Tuning a minibinder against a plant zinc-binding domain

The target was a reverse transcriptase zinc-binding domain-containing protein from Amygdaloideae, possibly just one domain of it. Its site was mostly helical and rich in aromatic side chains, with charged residues around the edges. Every structure and binding effect here was computed, not measured.

Target sequence: MCLYPSWCVLCKEDAENIDHLFIHCSYSLKLWWRMLGALGVEWVIPKGCFELPSINLRISGKGKRAGILRDCLFHAIFWNIWMERNRRIFQGHTGVRVEELWDRIKFWASLWASVSGQFKDYHYSTIMRDMMAVLR

Starting binder, 82 residues: EDEKEKFLEMLKSFLKKSSGKLSKKEVKHAIEIMLSFVKEFPKILLSGDEKALEAFGRNNVEVFDEFDELFESIMEYFMKND

Co-folded model of the target and the binder:
């Protein structure tokens, strides 16, 4: 069921398309900036989603645990943007603020990372609490 | 294609089972399935296949409430036990 005249339900400022939804939307950009802040790097957002996976690989290099968590964080951002967009469109949900979505993203990234053998002695809450130290 | 159908069937089975009795083993299994599925999502998205993305979104609408509830139930399980 198509709901709206193609404008983005996250930022409510521009038309929705794949590149807008995930990397150009002002709401989604705040999530990517939080990831970059946690990584301690400055980064220019790419022009298209096609470039995101290669940039994610380029900025990983602090260690195996950092790489695993960064990869989980990358996928958690994509997934949570998609789920929040769907909640707003299909459930009539007013949505959550980007801060709350970021907390969910940290939770899921940490939980997914915790099933990796590289984190076998780590509880997900430790990974979540110390995320910047693990990423750096 | 055939792998996507098997994945969706496993997820639907897990959602039905999760309605009130999630064991620690079942939660770990759900996490692993979710991560595997989430890792495939950007590939579908970046493929440029609008029909695959539309079909994914349409199927997701029918089970979205159950899937969202599973997501929330897993979060609550971990927050409650921590």
């Amino acid at each position: 069921m198509c709901l709206y005249p193609s404008w983005c339900v996250l930022c409510k400022e521009d038309a929705e398309n794949i590149d807008h939804l995930f990397i150009h939307c002002s709401y989604s950009l705040k999530l990517w900036w939080r990831m970059l802040g946690a990584l301690g790097v400055e980064w220019v957002i790419p022009k298209g989603c096609f470039e995101l996976p290669s940039i994610n690989l380029r900025i990983s290099g602090k260690g195996k645990r950092a790489g695993i968590l960064r990869d989980c964080l990358f996928h958690a951002i994509f997934w949570n943007i998609w789920m929040e967009r769907n909640r707003r469109i299909f459930q009539g949900h007013t949505g959550v603020r980007v801060e709350e979505l970021w907390d969910r993203i940290k939770f899921w990234a940490s939980l997914w990372a915790s099933v990796s053998g590289q984190f076998k002695d780590y509880h997900y809450s430790t990974i979540m609490r110390d995320m910047m130290a693990v990423l750096r | 294609e055939d792998e996507k159908e098997k994945f969706l069937e496993m997820l639907k089975s897990f959602l039905k089972k999760s309605s009130g009795k999630l064991s620690k083993k079942e939660v770990k299994h759900a996490i692993e399935i979710m991560l595997s599925f989430v890792k495939e999502f950007p590939k579908i998205l970046l493929s440029g296949d609008e029909k695959a993305l539309e079909a994914f979104g349409r199927n997701n609408v029918e089970v979205f409430d159950e899937f969202d509830e599973l997501f929330e139930s897993i979060m609550e399980y971990f927050m409650k036990n921590d």

Each mutant was made from the parent, meaning the best design so far. Changed residues are the binder's, and the partners they touch are the target's. Two binder helices formed the interface, the first including positions 31 to 46 and the second 53 to 78.

The first mutant was L46R+I74A+F78Q. Leu46 had rested on target Cys49 and Pro53, Ile74 on Trp108, and Phe78 on Phe107, Leu111 and Tyr124. The predicted binding call was a large loss, and no reliable pose emerged. Giving up hydrophobic packing at both ends of the site was probably too costly.

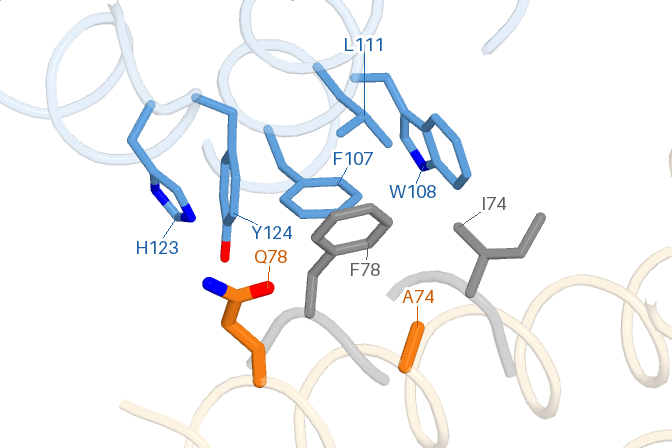
F78Q and I74A overlaid on the parent's pose near target Phe107, Trp108, Leu111 and Tyr124, with old side chains gray, new ones orange and target residues blue. These views use one predicted model apiece and draw its polar contacts as dashes; some don't hold up in repeat predictions, and the text doesn't count them.

In K39E+L46E+D68E, Lys39 had formed a salt bridge with target Asp71, Leu46 had touched Cys49 and Pro53, and Asp68 had paired with Arg87. This variant was predicted to perform worse than the parent, and its pose was uncertain. Glu39 would face a like charge and Glu46 a nonpolar patch, and either could have hurt.

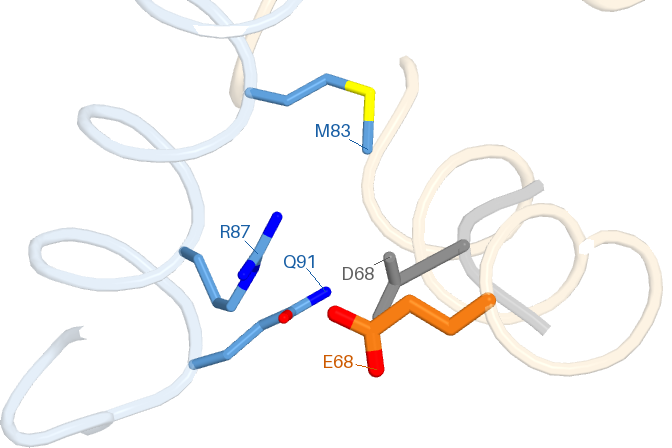
D68E beside target Met83, Arg87 and Gln91.

E32R+M34H replaced Glu32, which had no steady partner, and Met34, which lay on target Trp108. In the prediction it seemed binding-neutral. Arg32 hydrogen-bonded to the backbone of Val115, while His34 packed on Trp108 and Trp112 and hydrogen-bonded to the latter. The extra contacts brought no clear benefit, so the parent stayed.

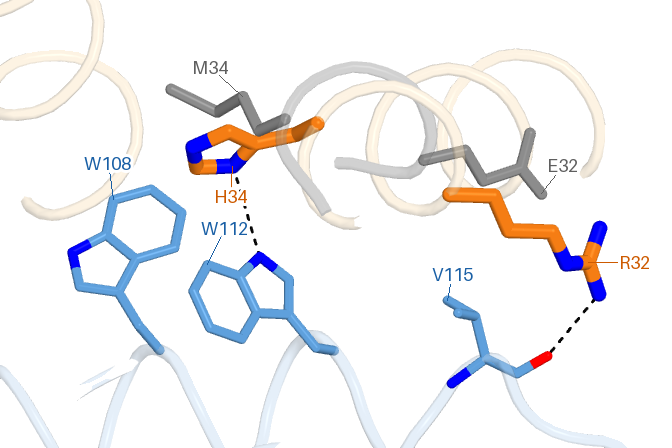
M34H and E32R with target Trp108, Trp112 and Val115.

For F37W+K39N, Phe37 had packed on target Trp79, and Lys39 on His75 while pairing with Asp71. The computed call was a loss. Trp37 still met Trp79, but Asn39 only grazed His75. Being short and uncharged, asparagine could not replace the salt bridge, which was the likelier cost.

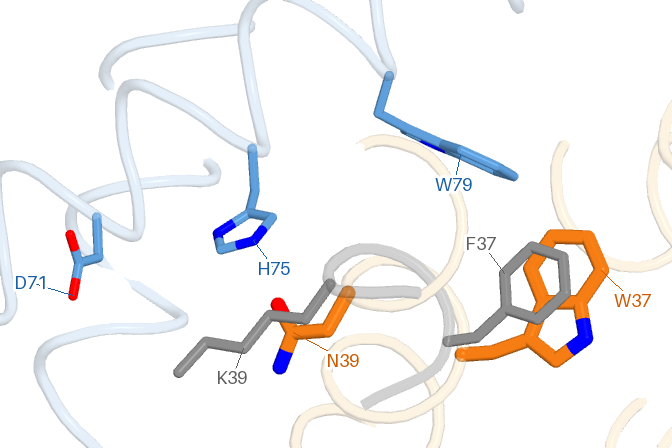
K39N and F37W with target Asp71, His75 and Trp79.

M34F+I74L changed two residues that both leaned on target Trp108. It was predicted to do far worse than the parent, with no trustworthy pose. Both replacements were hydrophobic, so shape may have been the issue: a bulky ring and a differently branched chain had to share one tryptophan.

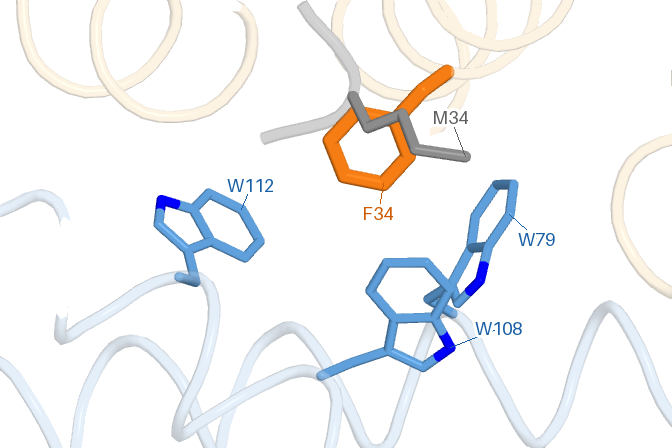
M34F among target Trp79, Trp108 and Trp112.

M34F+V38N paired the same change beside target Trp108 with one at Val38, which had nestled among His75, Trp79 and Trp112. In the model this seemed to hurt binding, and the pose was again unsettled. Asn38 would bury an amide among rings, though Phe34 may have shared the blame.

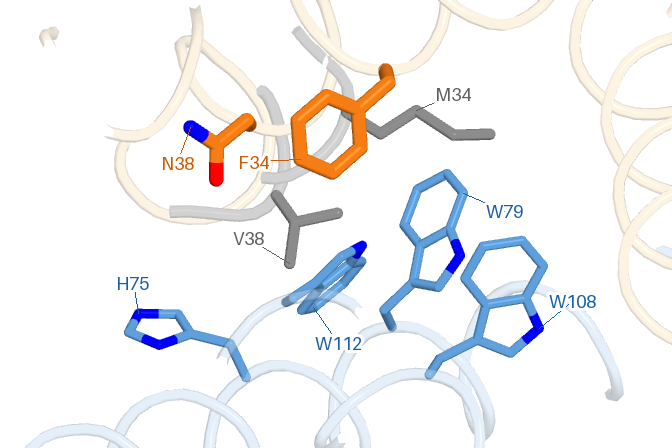
V38N and M34F with target His75, Trp79, Trp108 and Trp112.

In N60V+M75L, Asn60 had only brushed target Trp82, while Met75 had packed on Arg104 and Phe107. The predicted call was no change. Val60 stayed peripheral, and Leu75 kept Phe107 but lost Arg104, suggesting that this contact was dispensable. The parent was retained.

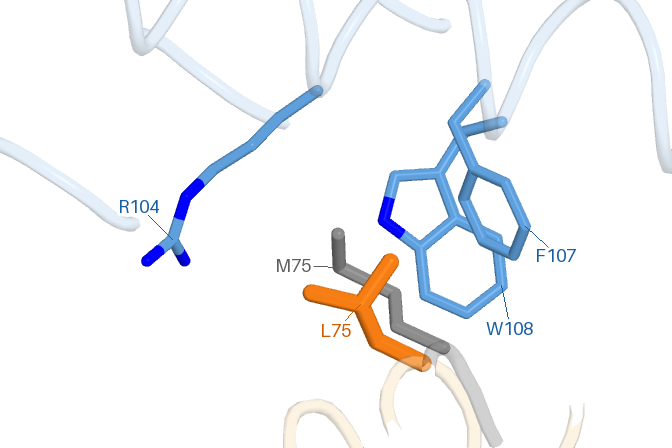
M75L next to target Arg104, Phe107 and Trp108.

I31V+V61F+F67Y altered Ile31, which had touched target Leu111, Trp112 and Val115, Val61 on Phe90, and Phe67 on Trp79 and Met83. Its computed performance was on par with the parent, and it was not kept. The pose shifted: Phe61 added Met1, while Val31 and Tyr67 had no steady partners and the binder's Lys39 lost its salt bridge. Binder Phe7 and Met10 moved onto target Leu111, perhaps compensating.

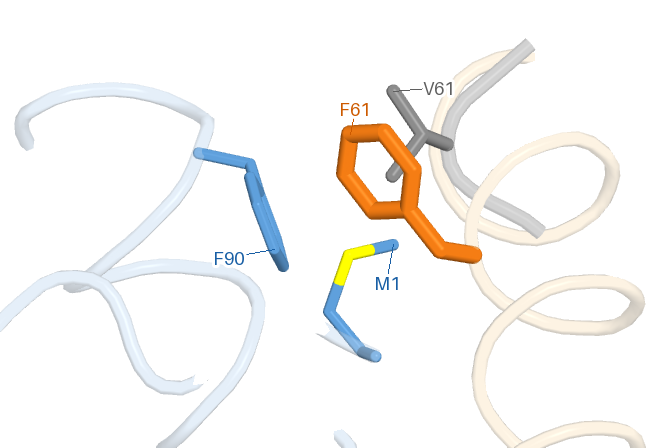
V61F with target Met1 and Phe90.

F67S+F71H replaced two rings on target Trp79, with Phe67 also touching Met83 and Phe71 also touching Trp108. Modelling suggested that it hurt binding badly, and gave no dependable pose. Losing both phenylalanines at once may have left too little packing at the center of the site.

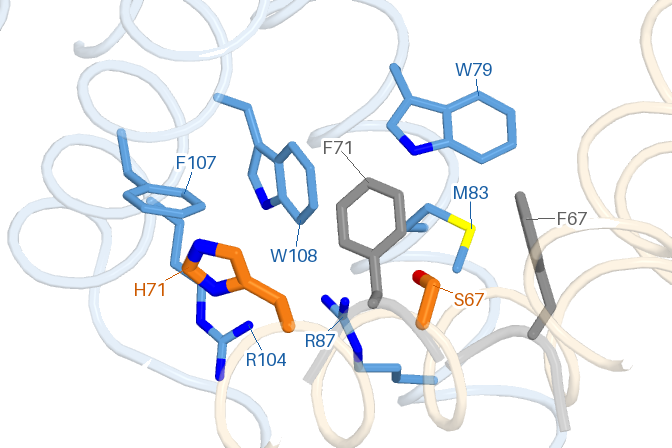
F71H and F67S overlaid on the parent's pose near target Trp79, Met83 and Trp108.

In L46Y+F64E, Leu46 had contacted target Cys49 and Pro53, and Phe64 had spanned Met83, Asn86, Arg87 and Gln91. The computed call was no change, so the parent stayed. Tyr46 packed on Phe50 and Pro53, while Glu64 kept Met83 and hydrogen-bonded to Asn86. That partly polar edge apparently accepted either a ring or a carboxylate.

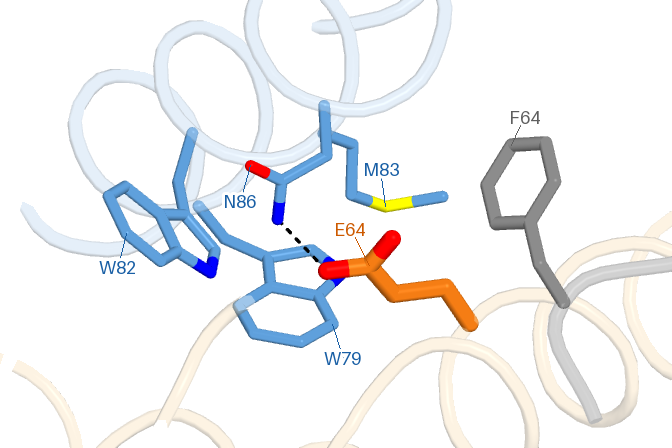
F64E near target Trp82, Met83 and Asn86, with the old binder overlaid on the new pose.

K39N+L45F changed Lys39, the partner of target Asp71, and Leu45, which had sat against Ile18, Phe22 and Phe78. It was predicted to perform worse than the parent, and could not be placed with confidence. Phe45 may have crowded its pocket, but the missing salt bridge could also explain the result.

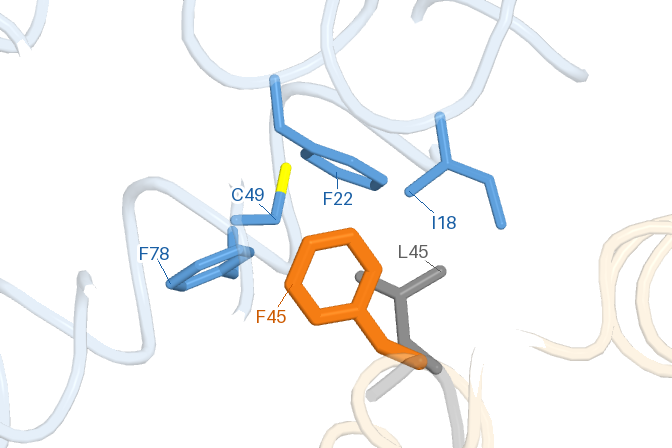
L45F with target Ile18, Phe22, Cys49 and Phe78.

L11F+D68E involved Leu11, a loop residue with no steady target contact, and Asp68, which paired with target Arg87. In the prediction it seemed to help binding, and it became the parent. Glu68 kept the salt bridge and also packed on Arg87, plausibly thanks to its extra methylene. Phe11 stayed off the target, though an indirect effect was possible. The earlier loss involving D68E therefore probably came from its companion changes.

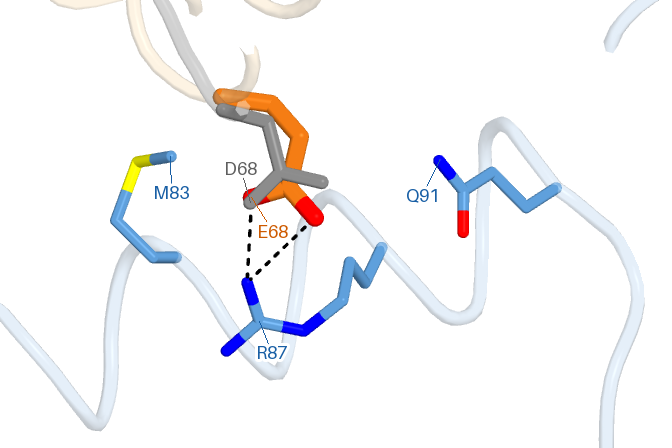
D68E with target Met83, Arg87 and Gln91.

In M34H+F41L+F71E, Met34 had touched target Trp108, Phe41 had met Phe22, Phe78, Trp79 and Trp82, and Phe71 had packed on Trp79 and Trp108. The predicted call was a gain, and all three changes were carried forward. Leu41 kept the same partners with less bulk. His34 hydrogen-bonded to Trp112 and Glu71 to Trp79, and both still packed on Trp108. A tryptophan offers an NH as well as a greasy face, which may explain why these polar residues suited it, though no single change could be credited.

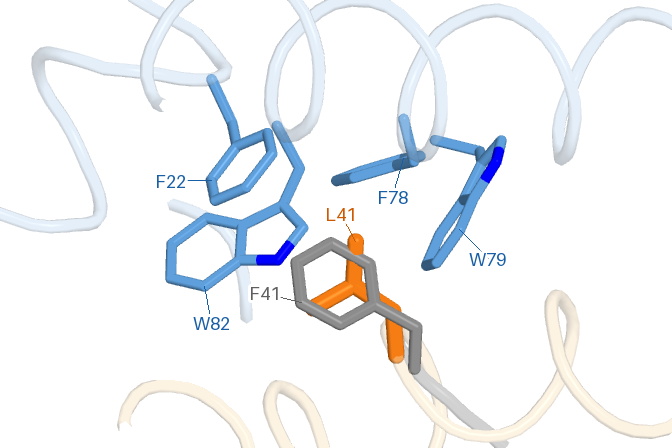
F41L among target Phe22, Phe78, Trp79 and Trp82.

V38L+R58P+E68P changed Val38, set among target His75, Trp79 and Trp112, along with the unengaged Arg58 and Arg87's partner Glu68. Its modelled performance was worse than the parent's. Leu38 lost His75, Pro58 reached Cys2 and Phe90, and Pro68 touched Met83 with no salt bridge. Two prolines probably also strained the second helix.

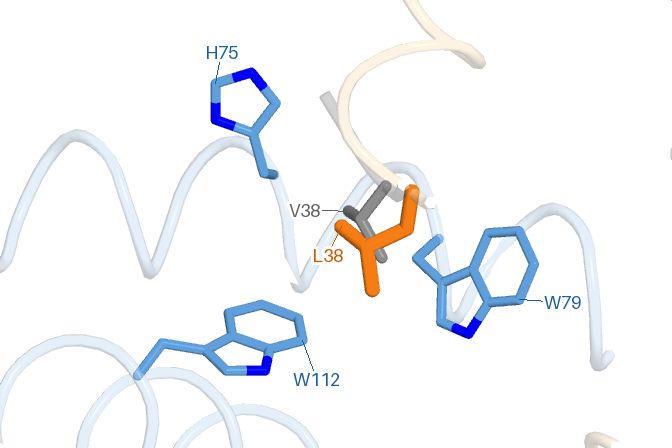
V38L with target His75, Trp79 and Trp112.

For I31V+R58M+N60A, Ile31 had packed on target Leu111, Trp112 and Val115, Arg58 had no steady partner, and Asn60 had skimmed Trp79 and Trp82. By prediction it seemed to hurt binding. Val31 kept its partners, Met58 gained Trp79, Trp82 and Met83, and Ala60 grazed Phe90. Binder Leu41 and Leu53 came off target Phe22 and Ile18, respectively, but the contacts did not clearly explain the loss.

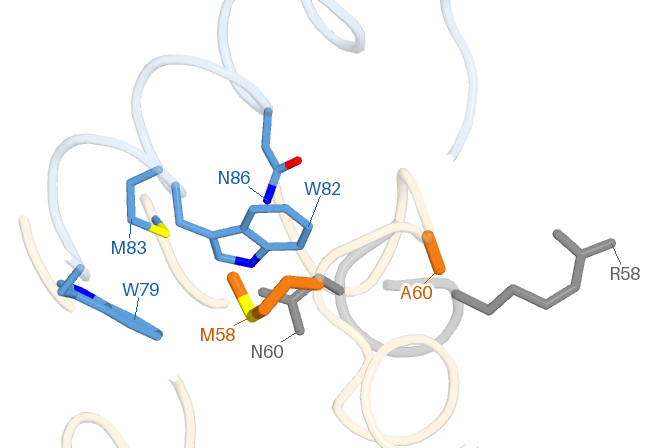
R58M and N60A near target Trp79, Trp82, Met83 and Asn86, with the old binder overlaid on the new pose.

In F67K+E71L, Phe67 had packed on target Trp79, while Glu71 had hydrogen-bonded to it and touched Trp108. The computed call was a loss. Lys67 found no steady partner, Leu71 kept only Trp108, and binder Leu41 also left Trp79. Uncovering that tryptophan was the likely cause.

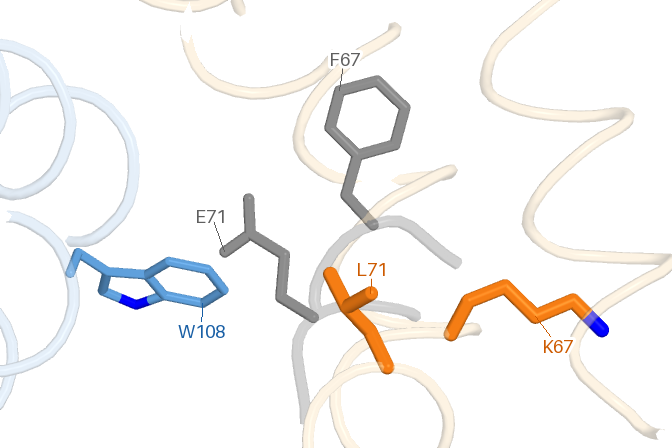
E71L and F67K near target Trp108, with the old binder overlaid on the new pose.

L35E+V61I+E68R altered Leu35 on target Trp112, Val61 on Phe90 and Glu68 on Arg87. It was predicted to perform far worse than the parent, without a credible pose. Arg68 would confront another positive charge, and Glu35 would put a carboxylate where leucine had covered a ring. Both looked more disruptive than Ile61.

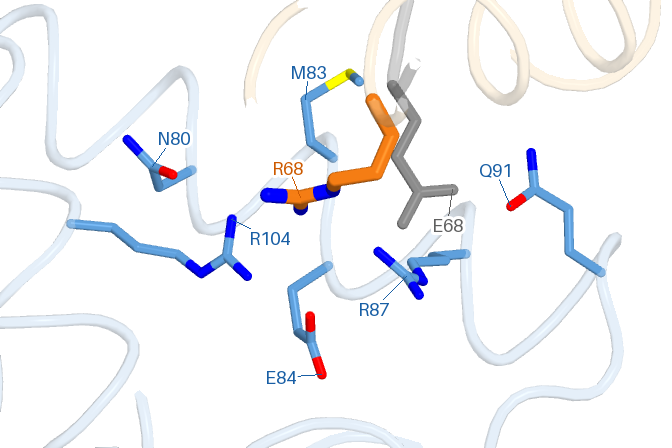
E68R near target Met83, Glu84, Arg87 and Arg104.

In L45I+D82S, Leu45 had packed on target Phe22 and Phe78, and Asp82, at the binder's C-terminus, had packed on and hydrogen-bonded to Tyr124. In the model it seemed to help binding, and both changes were kept. Ile45 added Cys49, binder Leu46 moved from Phe50 back to Cys49, and Ser82 preserved the Tyr124 contacts. Isoleucine's branching may have fitted the pocket better, although the two changes were not separated.

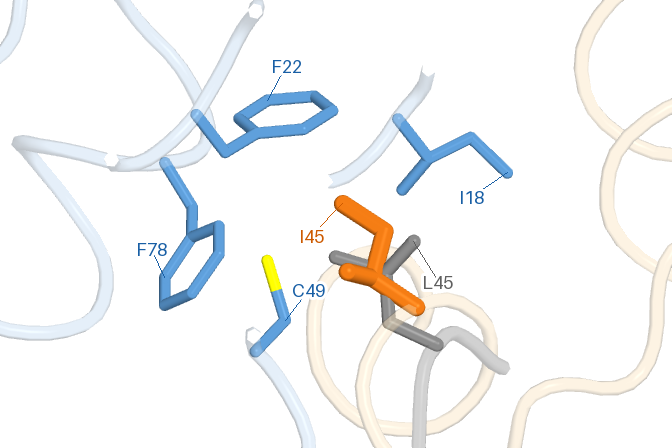
L45I with target Ile18, Phe22, Cys49 and Phe78.

The best design overall was thus L11F+M34H+F41L+L45I+D68E+F71E+D82S. It was predicted to bind far better than the start, with a confidently modelled interface.

Final sequence: EDEKEKFLEMFKSFLKKSSGKLSKKEVKHAIEIHLSFVKELPKIILSGDEKALEAFGRNNVEVFDEFEELEESIMEYFMKNS

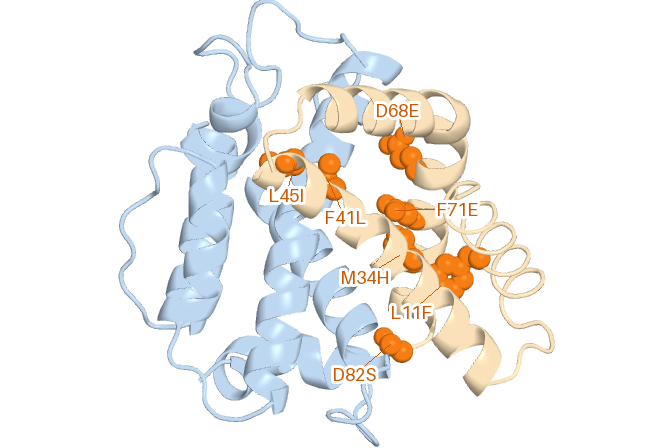
The final complex, with the target pale blue, the binder pale orange and side chains that differ from the start as orange spheres.

Taken together, the predictions favored a close-fitting hydrophobic core, though every lesson came from combined changes. On the binder's first helix, that meant Ile31 and Leu35 on target Trp112, a small Val38 among His75, Trp79 and Trp112, and aliphatic Leu41 and Ile45 against target Phe78, with an uncharged residue at 46. On the second helix, they favored an aromatic at 67, Ile74 on target Trp108, and binder Phe78 against target Phe107, Leu111 and Tyr124.

Polar residues were favored where they had a specific target partner: His34 with Trp112, Glu71 with Trp79, Ser82 with Tyr124, Lys39 with Asp71, and Glu68 with Arg87. Binder positions 32, 64 and 75 appeared more forgiving. The predictions argued against reversing either of those salt-bridge charges, putting phenylalanine at 34 or 45, placing proline in the second helix, or trading hydrophobic packing for polar groups with nothing to bond to.